# Mutating a nanobody against UPF0102 protein A3D77_06570

The target is UPF0102 protein A3D77_06570 from Candidatus Gottesmanbacteria.

Target sequence: MNSPLLPHNLNLGSIGEEIASSYLQKKGFHIIDKNFRIRGGEIDLIGIWGKILIFIEVKTRIGDTFGPPEEAIDKRKLYHVTKSAEYYKLLHPHLPDTMRIDAVCISLKNDLTLEYINHYENVTG

Starting nanobody, numbered sequentially like the target: QVQLQESGGGLVQAGGSLRLSCAVSGIAGSIDVVYWYRQAPGKQRELVAIIFSSGRRSYADSAKGRFTISRDNTKNTVYLQMDNLKPEDTAVYYCNAFDYGDSYWGQGTQVTVSS

Predicted complex (target, then binder):
């Protein structure tokens, strides 16, 4: 009802990915790839932190808070991210063997300013 | 402390131009994302333009084709070039930046467009 007008040709997912990438880099992540796509799956961000290869799912929404961590992460999406991550490592055998899947959840206010950002480490374990 | 300072507002006749600046201090490294908003008296604050750390830019329909957002990372400053101004552009213009999970507002600069 009182939702703000989104800028023309801007989608919420791409806003979130830009915010997440910048946030993670400030935490010390080295983002090495974005939007890796295979048949049946996509990984939003891929980075290295120390000796860990990290695959990041980014979720962004307006006006609502995310619930508990398990509600913030769609298990079907996580399955697809896991399969995509396995394939990515196969294609890049020189990257770290220790792998992790993280989630970044971004809540924006109706005017698209940041309300909060949460980084959930190791969401498969 | 992160601080945002807007400047460049003023009175201008319809059809004229103004360049707003948003100077950001107190951050480590470069600015993540900067938004320009405006708020006319009695109205809701509305988004005008966005510039991301990547340099990607986006505009509200009301601004597209007339306004240009840009950044100078050496000065940690974001600009809003406003051309072909109309009376309905009269508002207080605010910048907003987020840095490391927190959001910051400037105090605003008044833009008044007379007919």
């Amino acid at each position: 009802m009182n939702s703000p007008l989104l800028p023309h040709n801007l989608n919420l997912g791409s806003i979130g990915e830009e915010i997440a990438s910048s946030y993670l880099q400030k935490k010390g992540f080295h983002i090495i790839d974005k939007n890796f796509r295979i048949r049946g799956g996509e990984i939003d961000l891929i980075g290295i932190w120390g000796k860990i290869l990290i695959f990041i799912e980014v979720k962004t929404r307006i006006g609502d808070t995310f619930g508990p961590p398990e509600e913030a992460i769609d298990k079907r999406k996580l399955y697809h991210v896991t399969k995509s991550a396995e394939y990515y490592k196969l294609l890049h055998p020189h990257l770290p063997d220790t792998m992790r899947i993280d989630a970044v959840c971004i809540s924006l206010k109706n005017d698209l300013t940041l309300e909060y950002i949460n980084h959930y480490e190791n969401v498969t374990g | 402390q992160v601080q945002l300072q807007e400047s460049g507002g003023g009175l201008v006749q319809a059809g004229g131009s103004l360049r707003l600046s948003c100077a950001v201090s107190g951050i480590a490294g470069s600015i993540d994302v900067v938004y320009w908003y405006r708020q006319a008296p009695g109205k809701q604050r509305e988004l005008v333009a966005i510039i991301f750390s990547s340099g990607r830019r986006s505009y509200a329909d009301s601004a597209k084709g007339r306004f240009t957002i840009s950044r100078d990372n050496t000065k940690n400053t974001v600009y809003l070039q406003m051309d072909n101004l109309k009376p309905e552009d009269t508002a207080v213009y605010y910048c907003n930046a987020f840095d490391y999970g927190d959001s910051y507002w400037g105090q605003g600069t008044q833009v008044t467009v007379s007919s």

Every structure and binding effect described here is a computed prediction, and none has been measured.

Round 1. Phe98→Trp enlarges a residue in the binder's CDR3 loop that rests against the target's Ile19 and Leu114. The prediction for Phe98→Trp: probably a worse binder. The variant has no reliable pose, so its contacts are unknown. The larger indole ring may fit poorly between these aliphatic side chains. The parent sequence stays.

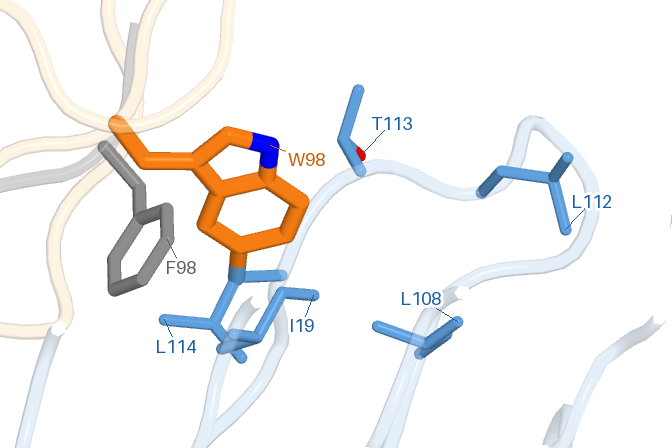
Phe98→Trp near target Ile19 and Leu114, with the old side chain gray, the new one orange and target residues blue. Each close-up shows one of several predicted models, with close polar atoms joined by dashes; the text goes by what most predictions agree on, which may be fewer bonds.

Round 2. Asp32→Thr in CDR1 comes with Tyr100→Ile in CDR3. Asp32 hydrogen-bonds to target Ser22 and forms a salt bridge with target Lys26, against which Tyr100 also lies. Carrying both mutations, the nanobody is predicted to bind more weakly than the parent sequence. No dependable complex emerges, and the pair is dropped. Losing either the charge or the ring beside that lysine could be responsible.

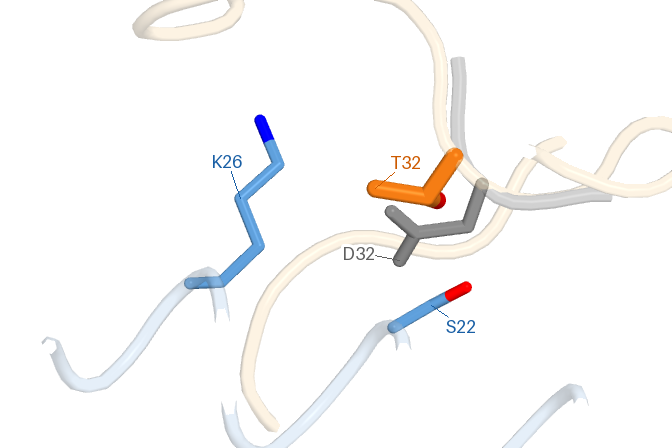
Asp32→Thr beside target Ser22 and Lys26.

Round 3. Ser30→Ala in CDR1 and Tyr59→Trp in CDR2 alter residues whose backbones hydrogen-bond to target Lys26 and His8, respectively. The modelled complex is about as tight as that of the parent sequence, which stays. Ala30 keeps its bond, as a backbone contact allows. Trp59 only grazes target Pro7 and His8, and binder Arg56 loses its salt bridge to target Glu18, at no evident net cost.

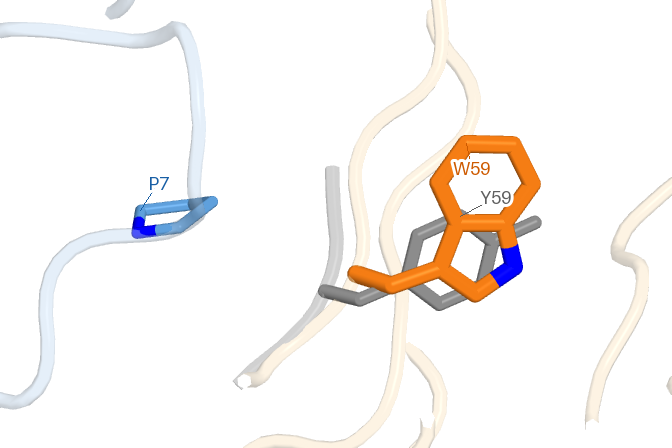
Tyr59→Trp beside target Pro7.

Round 4. Ser58→Gly removes a CDR2 side chain lying against target Pro7 and Leu10, while Gly101→Thr adds one in CDR3, where glycine brushes target Tyr23, Leu114 and Ile117. All told, the variant is expected to bind no differently, and it is not kept. Neither new residue makes firm contact. Binder Arg56 and Tyr100 settle against target Leu10 and Tyr23, perhaps offsetting the loss of Arg56's hydrogen bond to target Ser14 and binder Asp99's salt bridge to target Lys26.

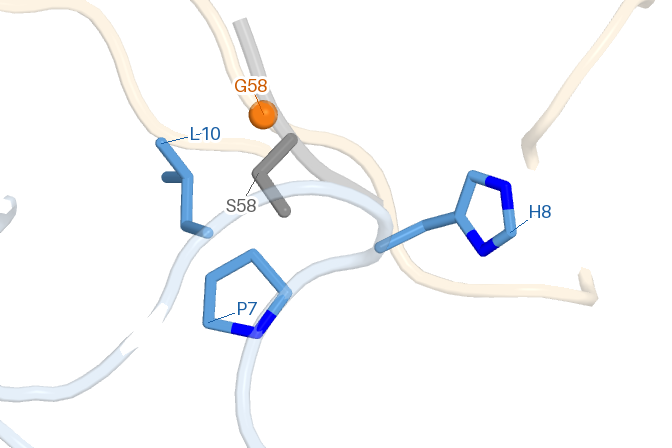
Ser58→Gly near target Pro7, His8 and Leu10.

Round 5. Asp32→Asn neutralizes a partner of target Lys26, and Phe52→Pro removes a CDR2 ring that covers target Leu10, Ile15 and Glu18. After these mutations, predicted affinity is lower. The variant cannot be placed with confidence and is discarded. The missing charge, the missing ring or proline's constraint on the backbone could each contribute.

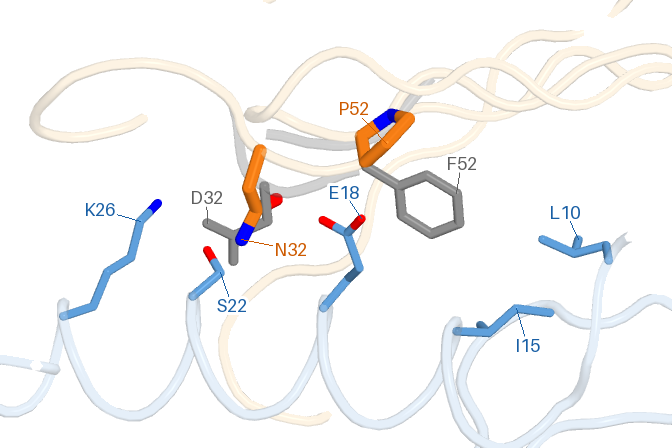
Asp32→Asn and Phe52→Pro laid onto the earlier pose, with target Leu10, Ile15, Glu18, Ser22 and Lys26.

Round 6. Asp99→Leu replaces the CDR3 acid that forms a second salt bridge with target Lys26. The prediction for Asp99→Leu: probably a much worse binder. No trustworthy pose remains, and the parent sequence stands. Leucine cannot pair with the lysine's charge. That bridge lapses harmlessly in round 4, however, so a hydrophobic group in a polar spot, or a changed loop shape, may also matter.

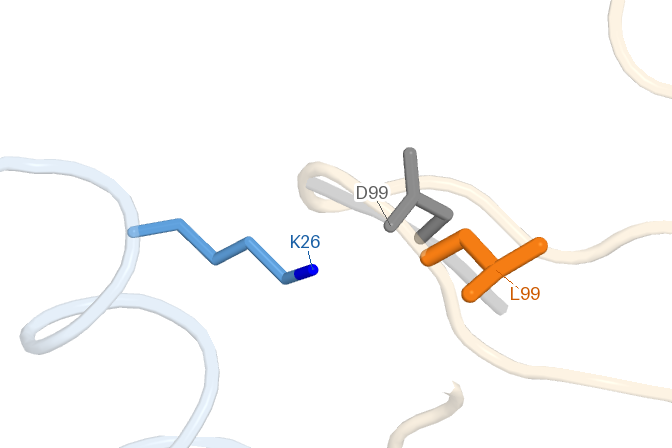
Asp99→Leu beside target Lys26.

Round 7. Ser54→Ile changes a CDR2 residue that hydrogen-bonds to Glu18 on the target's helix. Carrying this mutation, the nanobody is predicted to bind far more weakly than the parent sequence. Its placement is uncertain, and it is set aside. Isoleucine probably both removes the hydrogen bond and crowds a carboxylate with nonpolar bulk.

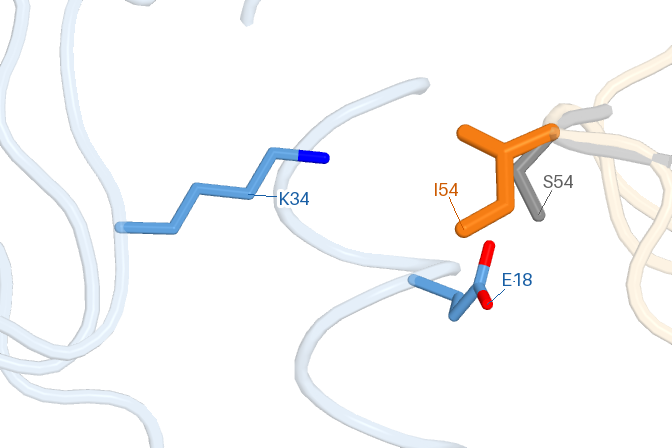
Ser54→Ile laid onto the earlier pose, with target Glu18 and Lys34.

Round 8. Val34→Ala trims a CDR1 residue with no steady hold on the target, and Tyr100→Phe removes the hydroxyl from the ring lying against target Lys26. The complex with this variant is computed to be tighter, making it the new parent sequence. Ala34 still makes no lasting contact, whereas Phe100 now meets target Tyr23, Lys26 and Lys27. A less polar ring may sit better among the tyrosine and the lysines' carbon chains, though an indirect effect of Ala34 cannot be excluded.

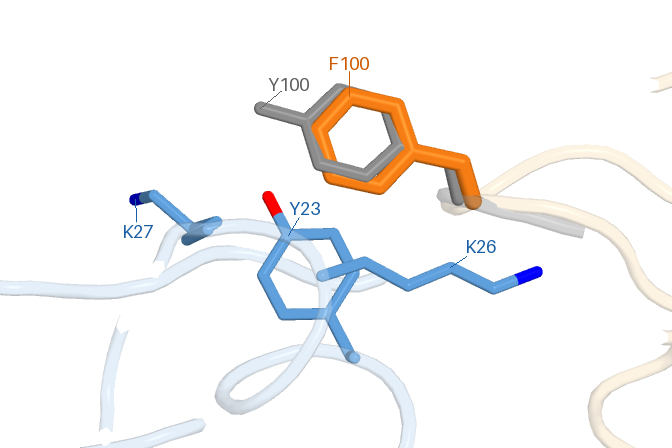
Tyr100→Phe with target Tyr23, Lys26 and Lys27.

Round 9. Phe100→Ala takes that ring away from target Tyr23, Lys26 and Lys27, while Ser103→Arg lengthens a CDR3 residue that skims target Thr113 and Leu114. All told, the variant is predicted to bind much more weakly. It has no credible pose and is dropped. Losing the ring's broad contact is a plausible cause, but the bulky, charged arginine could be as well.

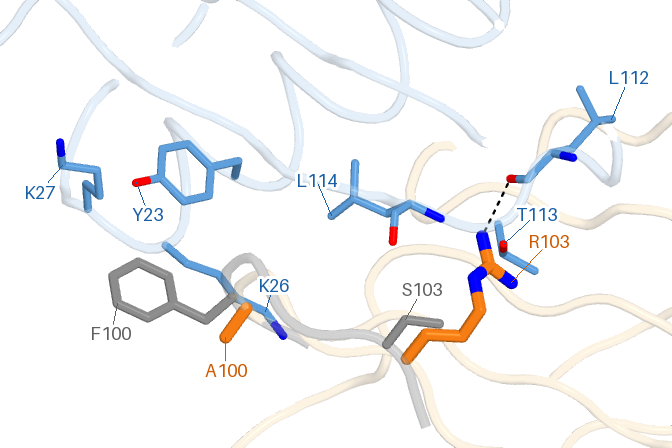
Phe100→Ala and Ser103→Arg with target Tyr23, Lys26, Lys27, Thr113 and Leu114.

Round 10. Asp32→Glu lengthens the acid that touches target Ser22 and Lys26 by one methylene group. After this mutation, predicted affinity is far lower. No convincing complex forms, and the parent sequence stays. Because the charge is unchanged, the result suggests that the carboxylate must also sit at the right distance from the backbone.

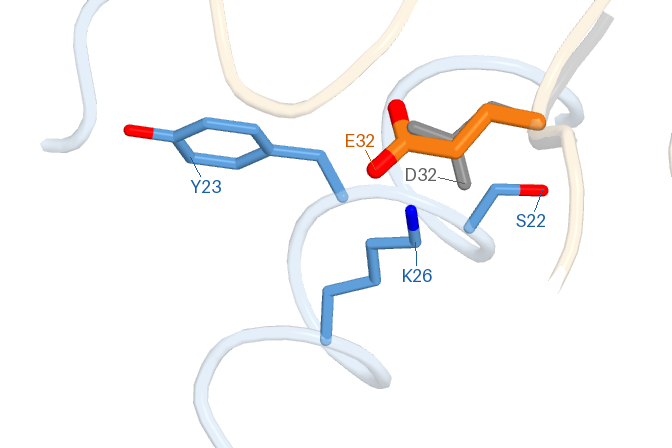
Asp32→Glu near target Ser22, Tyr23 and Lys26.

Round 11. Ser53→Glu and Ser58→Gly change two CDR2 serines that, in this parent sequence, only brush target Ser22 and Leu10, respectively. The prediction for the pair: probably a better binder, so it becomes the parent sequence. Both new residues touch the target lightly. Elsewhere, binder Arg45 gains a salt bridge to target Asp111, binder Tyr59 regains its backbone bond to target His8, and binder Arg56 trades target Ser14 for Leu10. The benefit may come from a small resettling of the interface, and neither mutation can be credited alone.

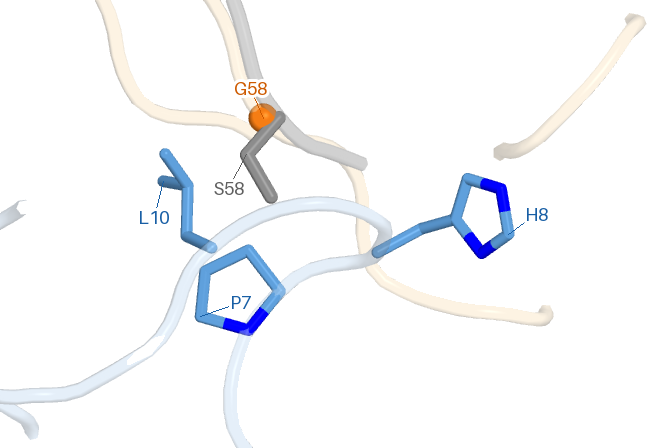
Ser58→Gly beside target Pro7, His8 and Leu10.

Round 12. Val33→Leu extends a CDR1 residue that just reaches target Ile19, and Phe98→Trp enlarges the ring against target Ile19, Thr113 and Leu114. Carrying both, the nanobody is expected to bind more weakly than the parent sequence, which stays. Leu33 now rests on Ile19, and Trp98 adds target Leu108 to the old contacts. More contact need not mean a better fit: as in round 1, the site may be overfilled.

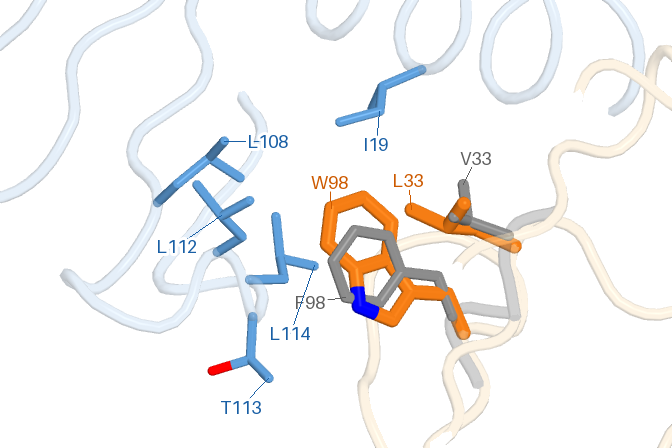
Val33→Leu and Phe98→Trp with target Ile19, Leu108, Thr113 and Leu114.

Round 13. Phe98→Leu puts a smaller, aliphatic side chain in place of the ring touching target Ile19, Thr113 and Leu114. The modelled complex is tighter, and the variant becomes the parent sequence. Leu98 keeps Ile19 and Leu114, and binder Val33 now closes onto Ile19, although binder Asp32 loses its hydrogen bond to target Ser22. Less bulk probably lets these hydrophobic groups nest together, which agrees with both tryptophan results.

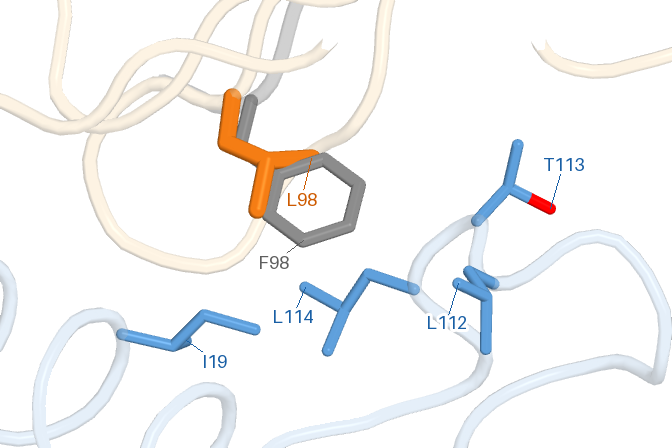
Phe98→Leu with target Ile19, Leu112, Thr113 and Leu114.

Round 14. Ala28→Leu and Ser30→Arg both lie in CDR1, where Ala28 has no steady contact and Ser30's backbone bonds to target Lys26. All told, predicted binding is about the same, and the pair is not kept. Leu28 scarcely reaches Lys26, and Arg30 preserves the backbone bond. Both side chains probably remain largely in solvent.

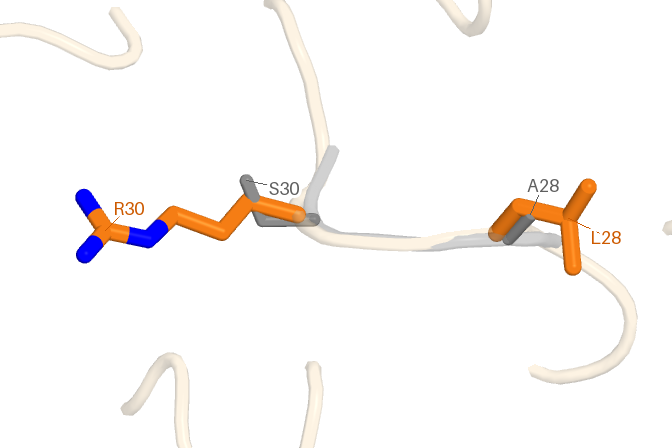
Ala28→Leu and Ser30→Arg, with no target residue close enough to be drawn.

Round 15. Ser30→Asp puts an acid at the backbone contact with target Lys26, and Leu98→Ile shifts the branch of the side chain against target Ile19 and Leu114. After these mutations, computed affinity is essentially unchanged, and the parent sequence stays. Both positions keep their contacts. Position 30 again seems indifferent to its side chain, while position 98 appears to accept either aliphatic shape.

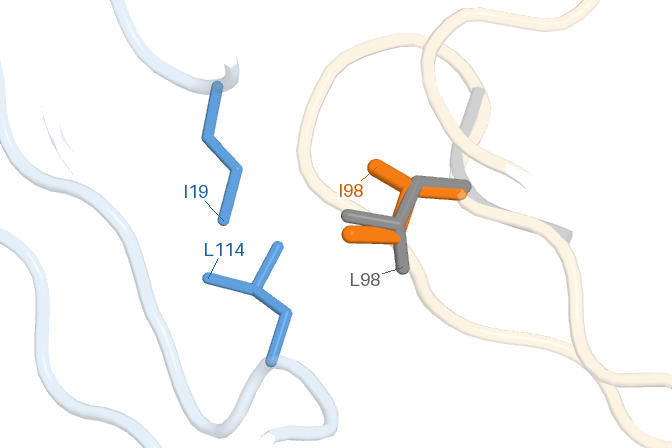
Leu98→Ile with target Ile19 and Leu114.

Round 16. Asp32→Tyr replaces the acid that touches target Ser22 and pairs with Lys26, and Tyr59→Leu alters the residue backbone-bonded to target His8. The prediction for the pair: probably a worse binder. Leu59 keeps its bond. Tyr32 lies against target Ser22 and Tyr23 with no salt bridge, and binder Phe100 loses target Tyr23 and Lys27, suggesting that the rings compete for space. New hydrogen bonds from binder Ala28 and Glu53 apparently do not compensate, and the variant is dropped.

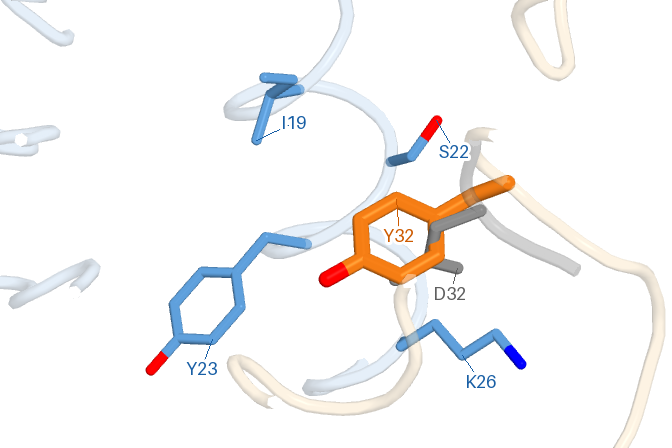
Asp32→Tyr near target Ile19, Ser22, Tyr23 and Lys26.

Round 17. Phe52→Asn puts a small amide in place of the ring covering target Leu10, Ile15 and Glu18. Carrying it, the nanobody is predicted to bind far more weakly than the parent sequence. It finds no reliable pose and is discarded. Asparagine probably cannot bury this largely hydrophobic patch, a shortcoming that proline may share in round 5.

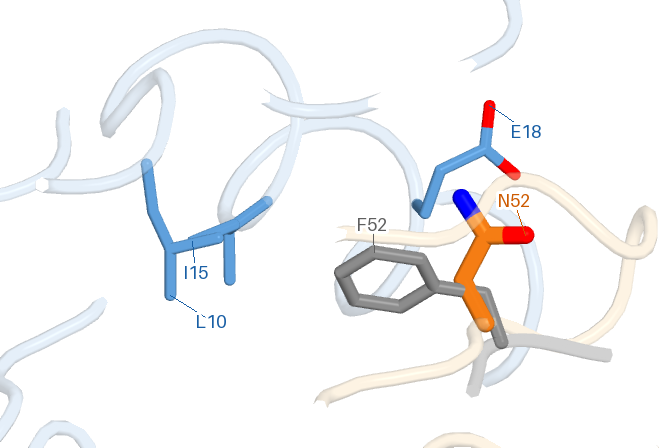
Phe52→Asn with target Leu10, Ile15 and Glu18.

Round 18. Asp32→His swaps the acid against target Ser22 and Lys26 for a mostly neutral ring. The resulting complex is predicted to be much less tight, so the parent sequence stays. His32 touches both residues but forms no salt bridge, and the backbone bond to Lys26 moves from binder Ser30 to Ala28. Together with round 10, this suggests that both charge and short reach matter here.

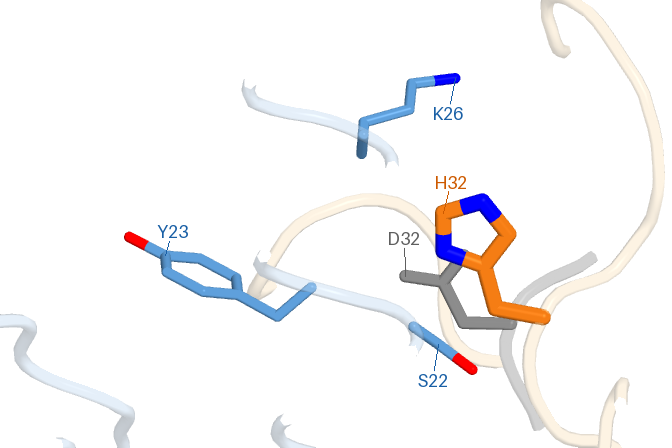
Asp32→His near target Ser22, Tyr23 and Lys26.

Round 19. Asp32→Ser removes the charge facing target Lys26, and Leu98→Phe restores the ring against target Ile19 and Leu114. All told, the variant is expected to bind more weakly, and it is not kept. Ser32 and binder Glu53 hydrogen-bond to target Ser22, and binder Tyr35 gains target Thr113, but the salt bridge goes and binder Val33 leaves Ile19. Earlier rounds suggest that either mutation could contribute.

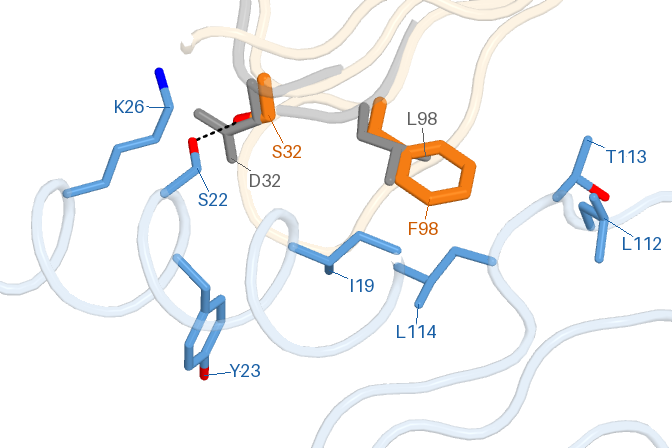
Asp32→Ser and Leu98→Phe with target Ile19, Ser22, Lys26 and Leu114.

The best design is the round 13 variant, carrying Val34→Ala, Ser53→Glu, Ser58→Gly, Phe98→Leu and Tyr100→Phe. It has a confidently modelled interface and is predicted to bind far better than the starting nanobody.

Final sequence: QVQLQESGGGLVQAGGSLRLSCAVSGIAGSIDVAYWYRQAPGKQRELVAIIFESGRRGYADSAKGRFTISRDNTKNTVYLQMDNLKPEDTAVYYCNALDFGDSYWGQGTQVTVSS

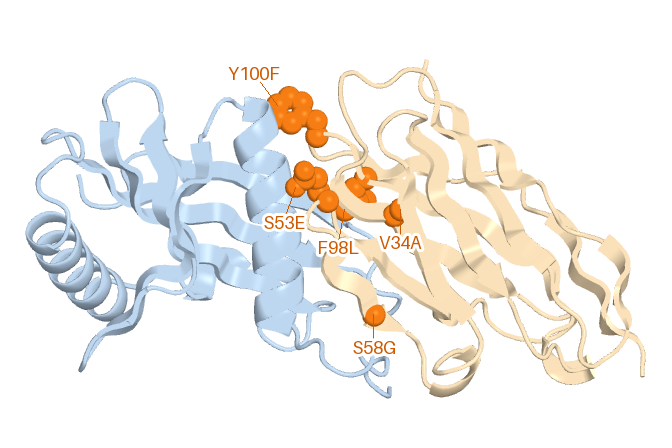
The whole final complex, with the target pale blue, the binder pale orange and side chains that differ from the start as orange spheres.

The predictions favor a binder that surrounds Lys26 on the target's helix with two short acids, Asp32 and Asp99, and lays Phe100 across target Tyr23, Lys26 and Lys27. They also favor a medium aliphatic side chain, leucine or isoleucine, at binder position 98, sharing target Ile19 with Val33 and reaching target Leu114. In CDR2 they favor a hydrophobic ring at position 52 over target Leu10 and Ile15, and a small hydrogen-bond donor at position 54 for target Glu18.

Binder Tyr35, Tyr37 and Trp105 hold the target loop from Asp111 to Thr113, while binder Leu47, Ile50, Arg56 and Lys64 meet the loop from Pro7 to Leu10, though none of these binder residues is tested by mutation. Binder positions 30 and 59 bond through their backbones, and position 30 in particular tolerates varied side chains. The predictions argue against lengthening or neutralizing Asp32, placing hydrophobic residues at 54 or 99, crowding position 98 with tryptophan, or giving up the ring at 52 and, less certainly, at 100.